# Reshaping a minibinder against a CENP-V/GFA domain protein

The target, a CENP-V/GFA domain-containing protein from leotiomyceta: MPTGGCFCGNIKIEYSGEPAMTALCHCADCRKISGGNYSNNFVVPSSNFKVTQGTPKEISKTADSGKSITSCFCPDCGTTLFRYGDTFGGIDGMRIIKAGVLDDVNLLHNTKPGAELFAPERIKWIPALDGAGQVDAMPPPS

The starting design, a helical minibinder of 72 residues: DFELLKRQARFYAWIVADAAKKGKISEEIAEKFEKLVKNGDEEILKFFVEKAKKLSFDEFLKFLVDYFKENQ

The predicted pose of the binder on its target:
């Protein structure tokens, strides 16, 4: 059962089974949330996801469509651990885990992302990931 | 888990549909795959999801072309 946590160790998470999707996301929001040039995401069913220690702080952003996305982060160290929202079946649908918070580096080595989302917004000196689908936007709900 | 396989397969159907909009595969093949994913049983979905994970995306597109040519 894969586990993860924030930089300071106060918040711990786990998930079971396989992700429904793995993807890099190049959108501007992912750059600001991560502080890097993109995010790496494991999208899992919410029923397979659990916060096992601590209480993440939440911040939500509402898009022009009225859809909302919530980022869940450690209030002590600032690490964003996961997000949820209307994009992936709403609150009861999916959890979007930031792959870098997962503890087992072999899981990361062995899980090449299946797609790059918002691929036209990839920073120009970053090469496209070979073998991944190159997609212009987010997947539709469900 | 059949529900997880359905979500995984729908993800791949979606990126294949996007590839079709870009001319990398015919829209006909992409539509056939989408329909197969929508209507497929657990064993069919597991087969395609495992192929999609194992192959590069370009190899997976070629596999879909070959599959739907032989199973028309």
């Amino acid at each position: 059962m894969p586990t993860g946590g924030c930089f300071c160790g106060n918040i711990k998470i786990e998930y079971s089974g396989e992700p429904a999707m793995t993807a890099l996301c190049h959108c501007a929001d992912c750059r600001k949330i991560s502080g890097g040039n993109y995010s790496n995401n494991f999208v899992v069913p919410s029923s397979n996801f659990k916060v096992t220690q601590g209480t993440p702080k939440e911040i939500s952003k509402t898009a022009d469509s009225g859809k909302s996305i919530t980022s869940c982060f450690c209030p002590d160290c600032g690490t964003t651990l996961f997000r949820y929202g209307d994009t992936f079946g709403g609150i009861d649908g999916m959890r979007i885990i930031k792959a870098g918070v997962l503890d087992d580096v072999n899981l990361l080595h062995n899980t090449k992302p299946g797609a790059e989302l918002f691929a036209p917004e990839r920073i120009k000196w970053i090469p496209a990931l070979d073998g991944a689908g190159q997609v212009d936007a987010m997947p539709p709900p469900s | 888990d059949f529900e997880l396989l359905k979500r995984q397969a729908r993800f791949y159907a979606w990126i294949v549909a996007d590839a079709a909009k870009k001319g990398k595969i015919s829209e006909e093949i992409a539509e056939k795959f989408e329909k197969l994913v929508k209507n497929g049983d657990e064993e069919i979905l597991k087969f395609f999801v495992e192929k999609a994970k194992k192959l590069s995306f370009d190899e997976f597109l070629k596999f879909l072309v070959d599959y739907f040519k032989e199973n028309q």

The binder's first helix lay across strands and loops of the target. Its L4, R7 and Q8 faced the target's E18, P19, A20, P45 and M94. Further along, its F11, W14 and I15 met a largely nonpolar surface including the target's M21, A115 and V135, while its D18 and K22 sat near the target's D136. From later helices, the binder's K53 reached the target's E18, and its F57 touched the target's G131 and G133.

All structures and binding outcomes here were computed, and none was measured. Each variant was compared with the parent sequence, meaning the best design up to that point. Swaps always refer to binder residues.

## F11M

Honestly, the F11M mutant looked like a step backward in the prediction. The phenylalanine had rested against the target's M21 and A115, and with methionine no reliable binding pose emerged. A flexible chain may have been a poor substitute for a broad, rigid ring. F11 stayed.

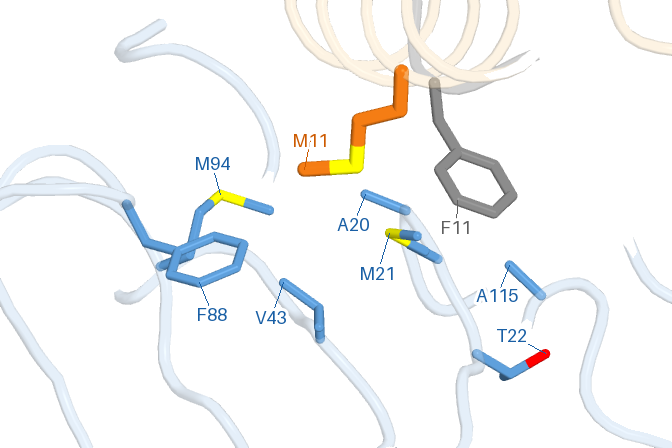
F11M near the target's M21, F88 and A115, with the old side chain gray, the new one orange and target residues blue. Here and below, any dashes link polar atoms that lie close in one sampled model; the text counts only contacts that most of the models share.

## K53F

According to the prediction, K53F made the binder worse at holding the target. The lysine, on the third helix, had formed a salt bridge with the target's E18, which an uncharged ring cannot do. That loss was a plausible cause, although the variant could not be placed with confidence. The lysine was kept.

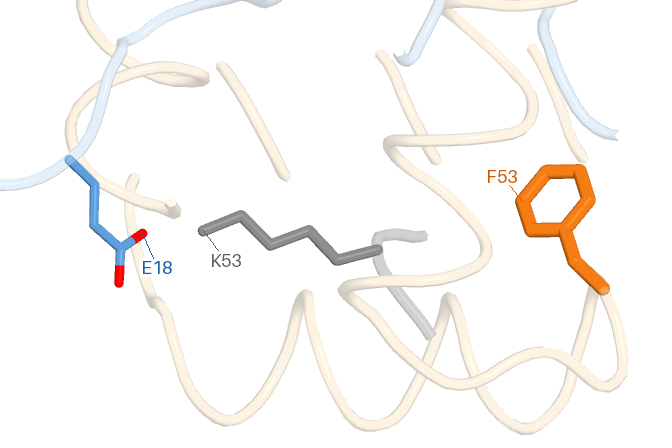
K53F, laid onto the parent's pose, beside the target's E18.

## R7K

On this prediction, R7K would have made binding about the same. Arginine had packed against the target's M94, and lysine touched both M94 and P45. Each has a hydrocarbon stem ending in a positive charge, which may explain why they were interchangeable. The parent sequence stood.

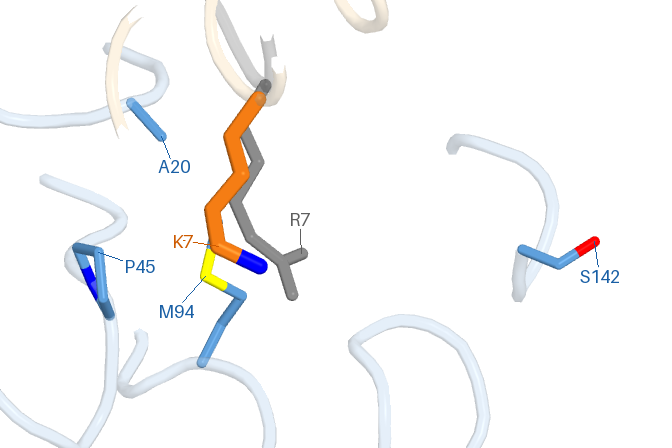
R7K near the target's P45 and M94.

## I15M

In the I15M variant, the binder's predicted hold on the target was much stronger. Isoleucine had touched only the target's V135, whereas methionine also reached A115 and G133. Its longer, unbranched chain probably settled more fully against these small residues.

Elsewhere, the binder's F11 traded the target's A115 for A20 and P139, and the binder's S56 met the target's G131. This variant became the parent sequence.

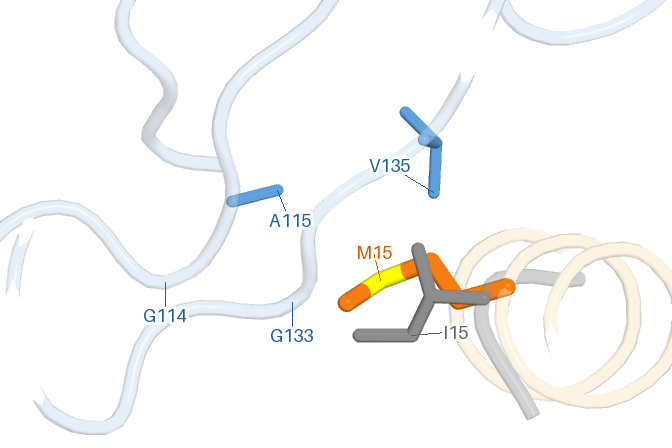
I15M among the target's A115, G133 and V135.

## R7L

Computed for R7L: tighter binding to the target. Leucine kept arginine's contact with the target's M94 and added P45, though the binder's M15 slipped away from the target's G133. Lysine had touched the same residues without benefit, so the gain probably came from setting a compact, uncharged group against a nonpolar patch. R7L was carried forward alongside I15M.

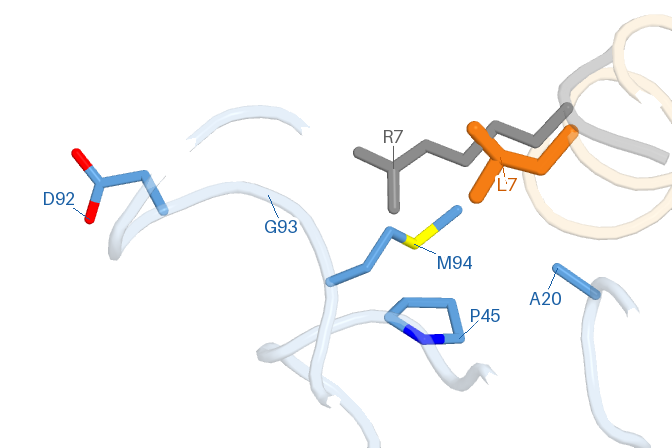
R7L near the target's P45 and M94.

## L7Y

On the matter of L7Y, predicted binding suffered. Tyrosine kept the target's M94, left P45, reached A20, F88 and G89, and hydrogen-bonded to the F88 backbone. However, the binder's L4 lost the target's E18, and the binder's Q8 exchanged its hydrogen bonds to the target's E18 and P19 for one to the A20 backbone. The larger ring seemed to gain contacts at its neighbours' expense. L7 remained.

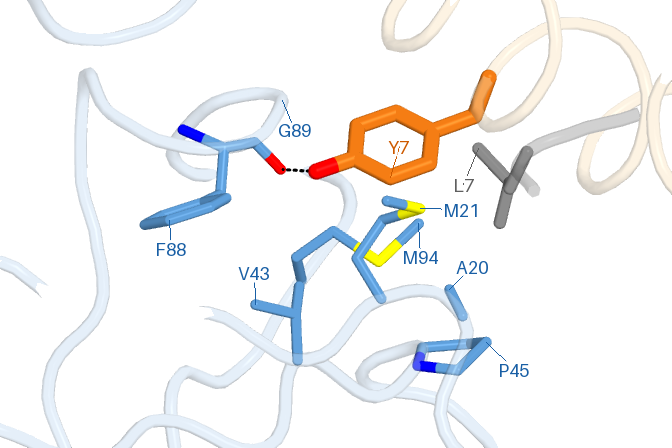
L7Y among the target's A20, F88, G89 and M94.

## Q8F

Honestly, the Q8F mutant looked like a large step backward in the model. Glutamine had hydrogen-bonded to the target's E18 and the backbone of P19 while lying against A20. A phenylalanine side chain can make neither bond, which may be why no dependable pose was found. The swap was dropped.

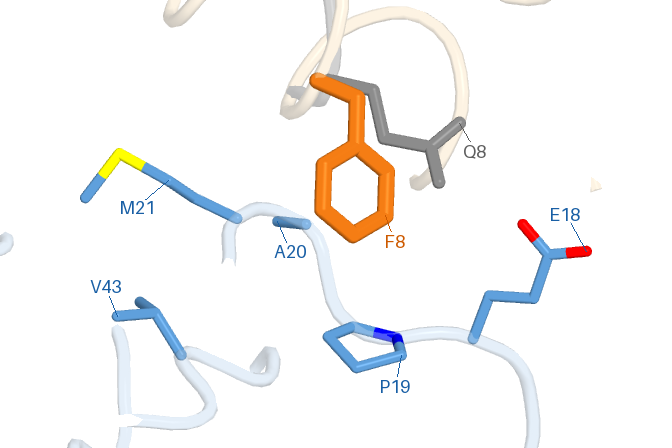
Q8F, laid onto the parent's pose, near the target's E18, P19 and A20.

## K22H and K53L

According to the prediction, K22H with K53L left the binder worse at holding the target. K22 had formed a salt bridge with the target's D136 and a hydrogen bond to the Q134 backbone, while histidine offered only a hydrogen bond to D136. Leucine at 53 found no lasting contact to replace the salt bridge with the target's E18, and the binder's Q8 lost its bond to E18 too.

Weaker charge pairing was a likely explanation, but the cost could not be divided between the swaps. Both lysines were retained.

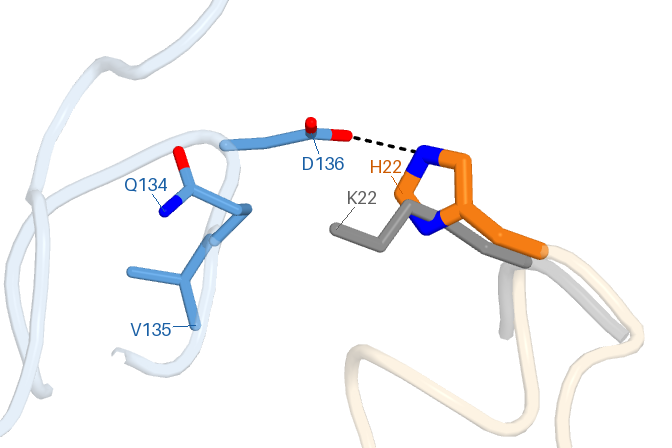
K22H near the target's Q134 and D136.

## L4I

On this prediction, L4I would have made binding much weaker. Leucine had packed against the target's E18, A20 and P45, but isoleucine kept only P45. The binder's Q8 again moved its hydrogen bonding from the target's E18 and P19 to A20, and the binder's F11 lost A20. The isomers differ in where they branch, so shape probably mattered here. L4 stayed.

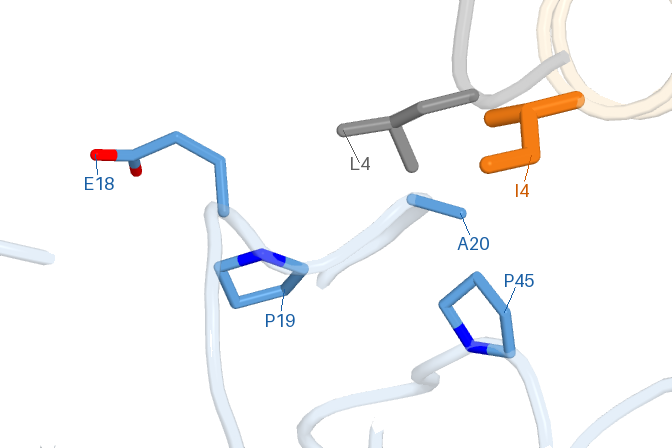
L4I near the target's E18, A20 and P45.

## W14I

In the W14I variant, the binder's modelled hold on the target was much weaker. Tryptophan had spread over the target's L117, V135 and the stretch from A137 to P140, while isoleucine touched just I91 and P139. Small gains, including a hydrogen bond from the binder's D18 to the target's D136 backbone, did not compensate. The lost surface may have contributed, as may isoleucine's branching next to the backbone, which suits helices less well. The parent sequence was unchanged.

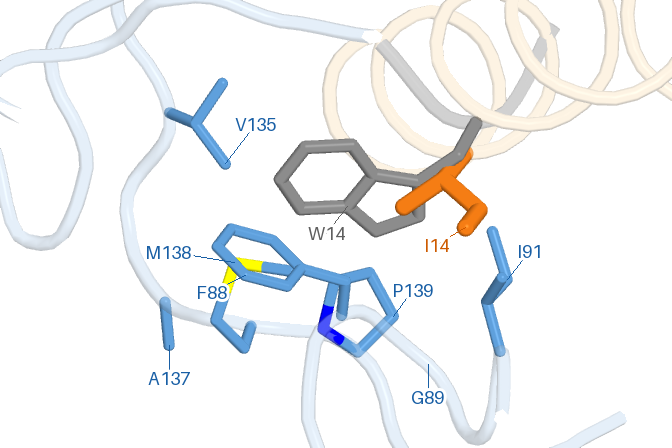
W14I near the target's I91, V135, M138 and P139.

## M15V and S56G

Computed for M15V with S56G: much weaker binding to the target. Valine kept the target's V135 but lost A115, and glycine, in a binder loop, only grazed the G131 that serine had packed against. The binder's F11 also left the target's A20 and M94, while gaining A115. A short, branched residue at 15 recalled the original isoleucine, but glycine could also have loosened the loop. Neither swap was adopted.

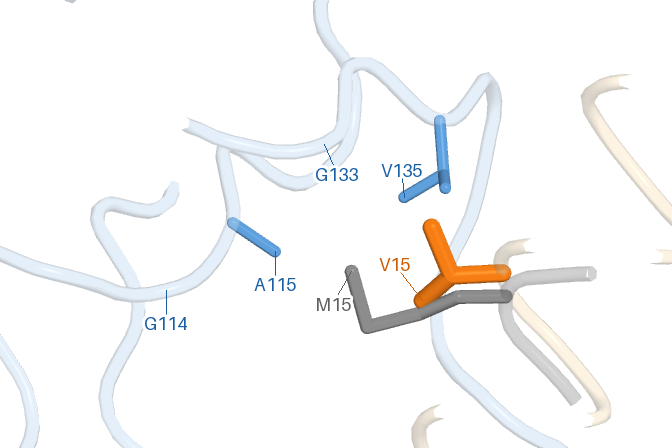
M15V near the target's A115 and V135.

## Q8R

On the matter of Q8R, binding was predicted to suffer. Arginine made a salt bridge with the target's E18 and still lay against A20, but it lacked glutamine's hydrogen bond to the P19 backbone. Together with Q8F, this suggested that the spot needed a polar group of suitable reach, and that opposite charge alone was insufficient. Q8 was kept.

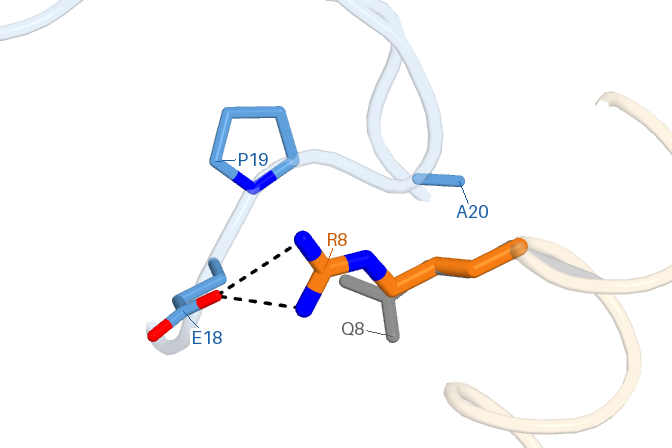
Q8R beside the target's E18, P19 and A20.

## M15F and D18S

Honestly, the M15F and D18S double mutant looked like a step backward as computed. Phenylalanine retained the target's A115 and V135 and added M21. Serine removed a negative charge near the target's D136, but it only brushed V135, against which aspartate had packed. Either a stiff ring at 15 or thinner contact at 18 could have been responsible, and both swaps were discarded.

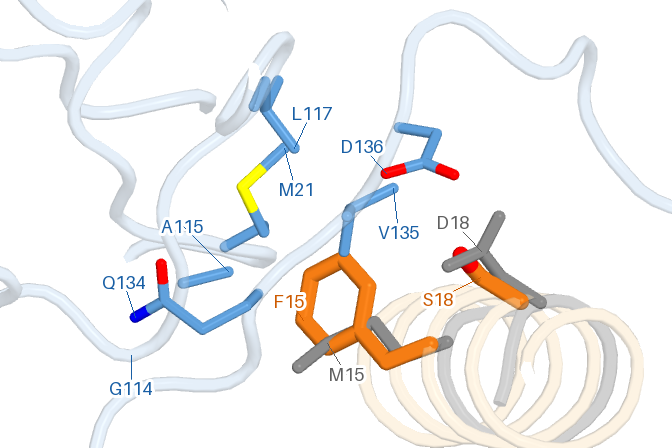
M15F and D18S near the target's M21, A115, V135 and D136.

## L4Y

According to the prediction, L4Y made the binder much worse at holding the target. Tyrosine kept all of leucine's partners and added hydrogen bonds to the target's backbone at E18, P19 and A20. Meanwhile, the binder's Q8 lost its bonds to E18 and P19, and the binder's F11 lost the target's M94. Isoleucine had also disrupted Q8, suggesting that leucine's value lay partly in letting its neighbour sit well. L4 was retained.

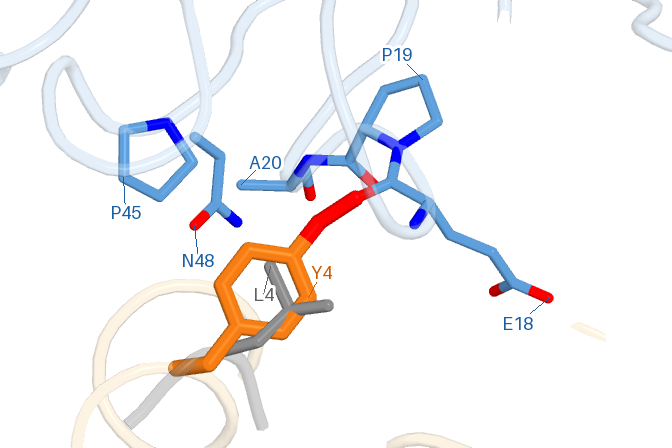
L4Y against the target's E18, P19, A20 and P45.

## F57M

On this prediction, F57M would have made binding weaker. On the fourth helix, both residues packed against the target's G133 and made a backbone-to-backbone hydrogen bond with G131. The contacts therefore did not explain the difference, and F57 stayed.

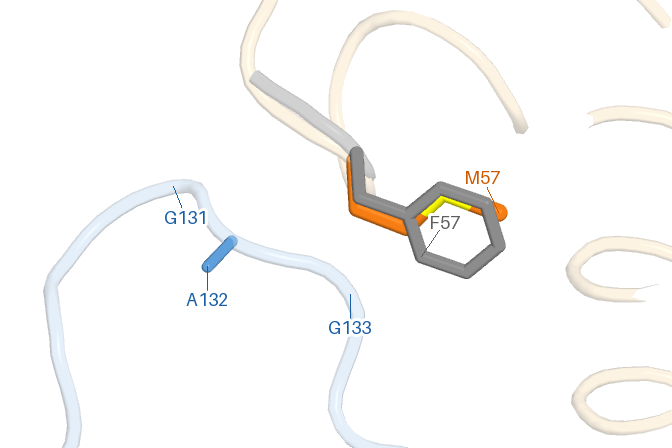
F57M beside the target's G131, A132 and G133.

## L7N and D18L

In the variant with L7N and D18L, the binder's predicted hold on the target was much weaker. No trustworthy pose was obtained. Asparagine brought a short polar group to a position that had faced the target's nonpolar P45 and M94, while leucine replaced the aspartate beside the target's V135 and D136. Either change might have unsettled the interface, and neither was kept.

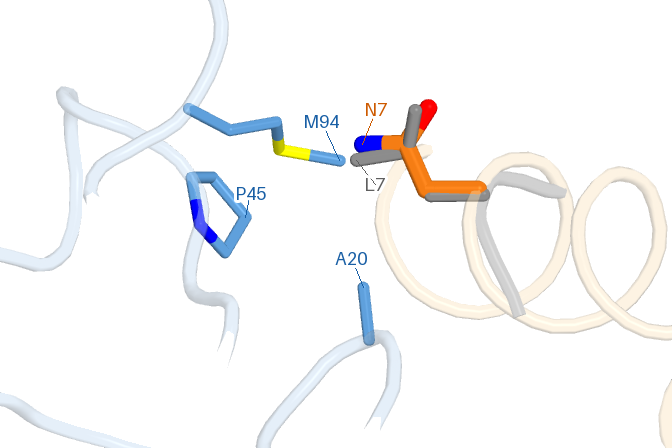
L7N, laid onto the parent's pose, near the target's P45 and M94.

## F11L and F57V

Computed for F11L with F57V: much weaker binding to the target. Leucine at 11 kept the target's A20, M21, F88 and P139 but lost M94. Valine at 57 preserved the backbone bond to the target's G131 and added packing on G131 and A132. The binder's Q8 lost its bond to the target's E18. The outcome agreed with the earlier methionine swaps at both positions, though the shares of the loss were unknown. Both phenylalanines remained.

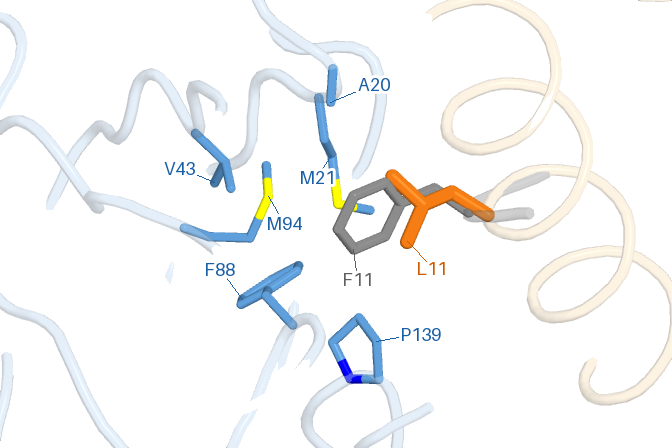
F11L among the target's A20, M21, F88, M94 and P139.

## D18N

On the matter of D18N, modelled binding suffered. Asparagine kept aspartate's packing against the target's V135 and removed the like charge near D136, which might have been expected to help. The contacts offered no explanation for the decline. D18 was kept.

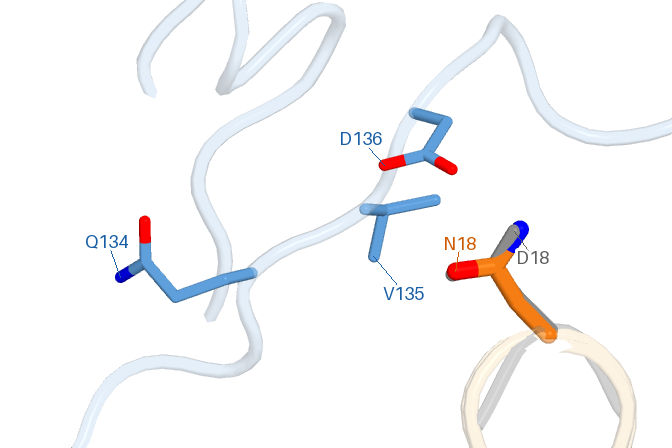
D18N near the target's V135 and D136.

## W14L and A19N

Honestly, the W14L and A19N double mutant looked like an improvement in the prediction. Leucine gave up most of tryptophan's contacts, keeping the target's M138 and adding I91. Asparagine hydrogen-bonded to the target's Q134 backbone, where alanine had made no lasting contact. The binder's R10 and F11 also gained the target's I91, and F11 reached V43 while leaving P139. The binder's L4 lost the target's P45.

Compared with isoleucine at 14, leucine may have suited the helix better, or the new hydrogen bond may have outweighed a loss. Neither swap was tested alone, so the credit belonged to the pair, and both were carried forward.

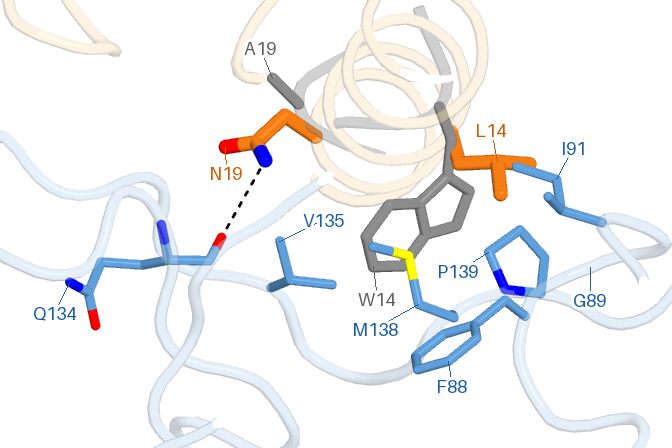
W14L and A19N near the target's I91, Q134 and M138.

## The final design

The best design overall combined R7L, W14L, I15M and A19N: DFELLKLQARFYALMVADNAKKGKISEEIAEKFEKLVKNGDEEILKFFVEKAKKLSFDEFLKFLVDYFKENQ

It was predicted to bind far better than the starting design, and its interface was modelled with confidence.

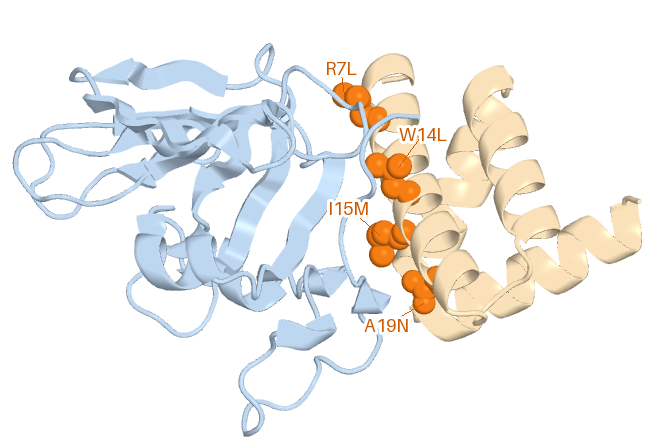
The final complex, with the target pale blue, the binder pale orange and the side chains that differ from the start as orange spheres.

## What this target wants from a binder

The predictions favored a nonpolar face on the binder's first helix: leucine at 4 against the target's E18 and A20, leucine at 7 against P45 and M94, phenylalanine at 11 among M21, V43, F88 and I91, and methionine at 15 over A115 and V135. Leucine at 14, by the target's I91 and M138, was favored in combination with asparagine at 19, which bonded to the target's Q134 backbone.

Around that face, they favored glutamine at 8 for the target's P19 backbone, aspartate at 18 despite the nearby like charge, and lysines at 22 and 53 opposite the target's D136 and E18. Phenylalanine was preferred at 57, beside the target's G131 and G133.

They argued against tyrosine at 4 or 7, side chains branched next to the backbone at 4, 14 or 15, and giving up the rings at 11 and 57. Extra contacts were no guarantee of stronger predicted binding, especially when they came at the cost of Q8's hydrogen bond to the target's P19.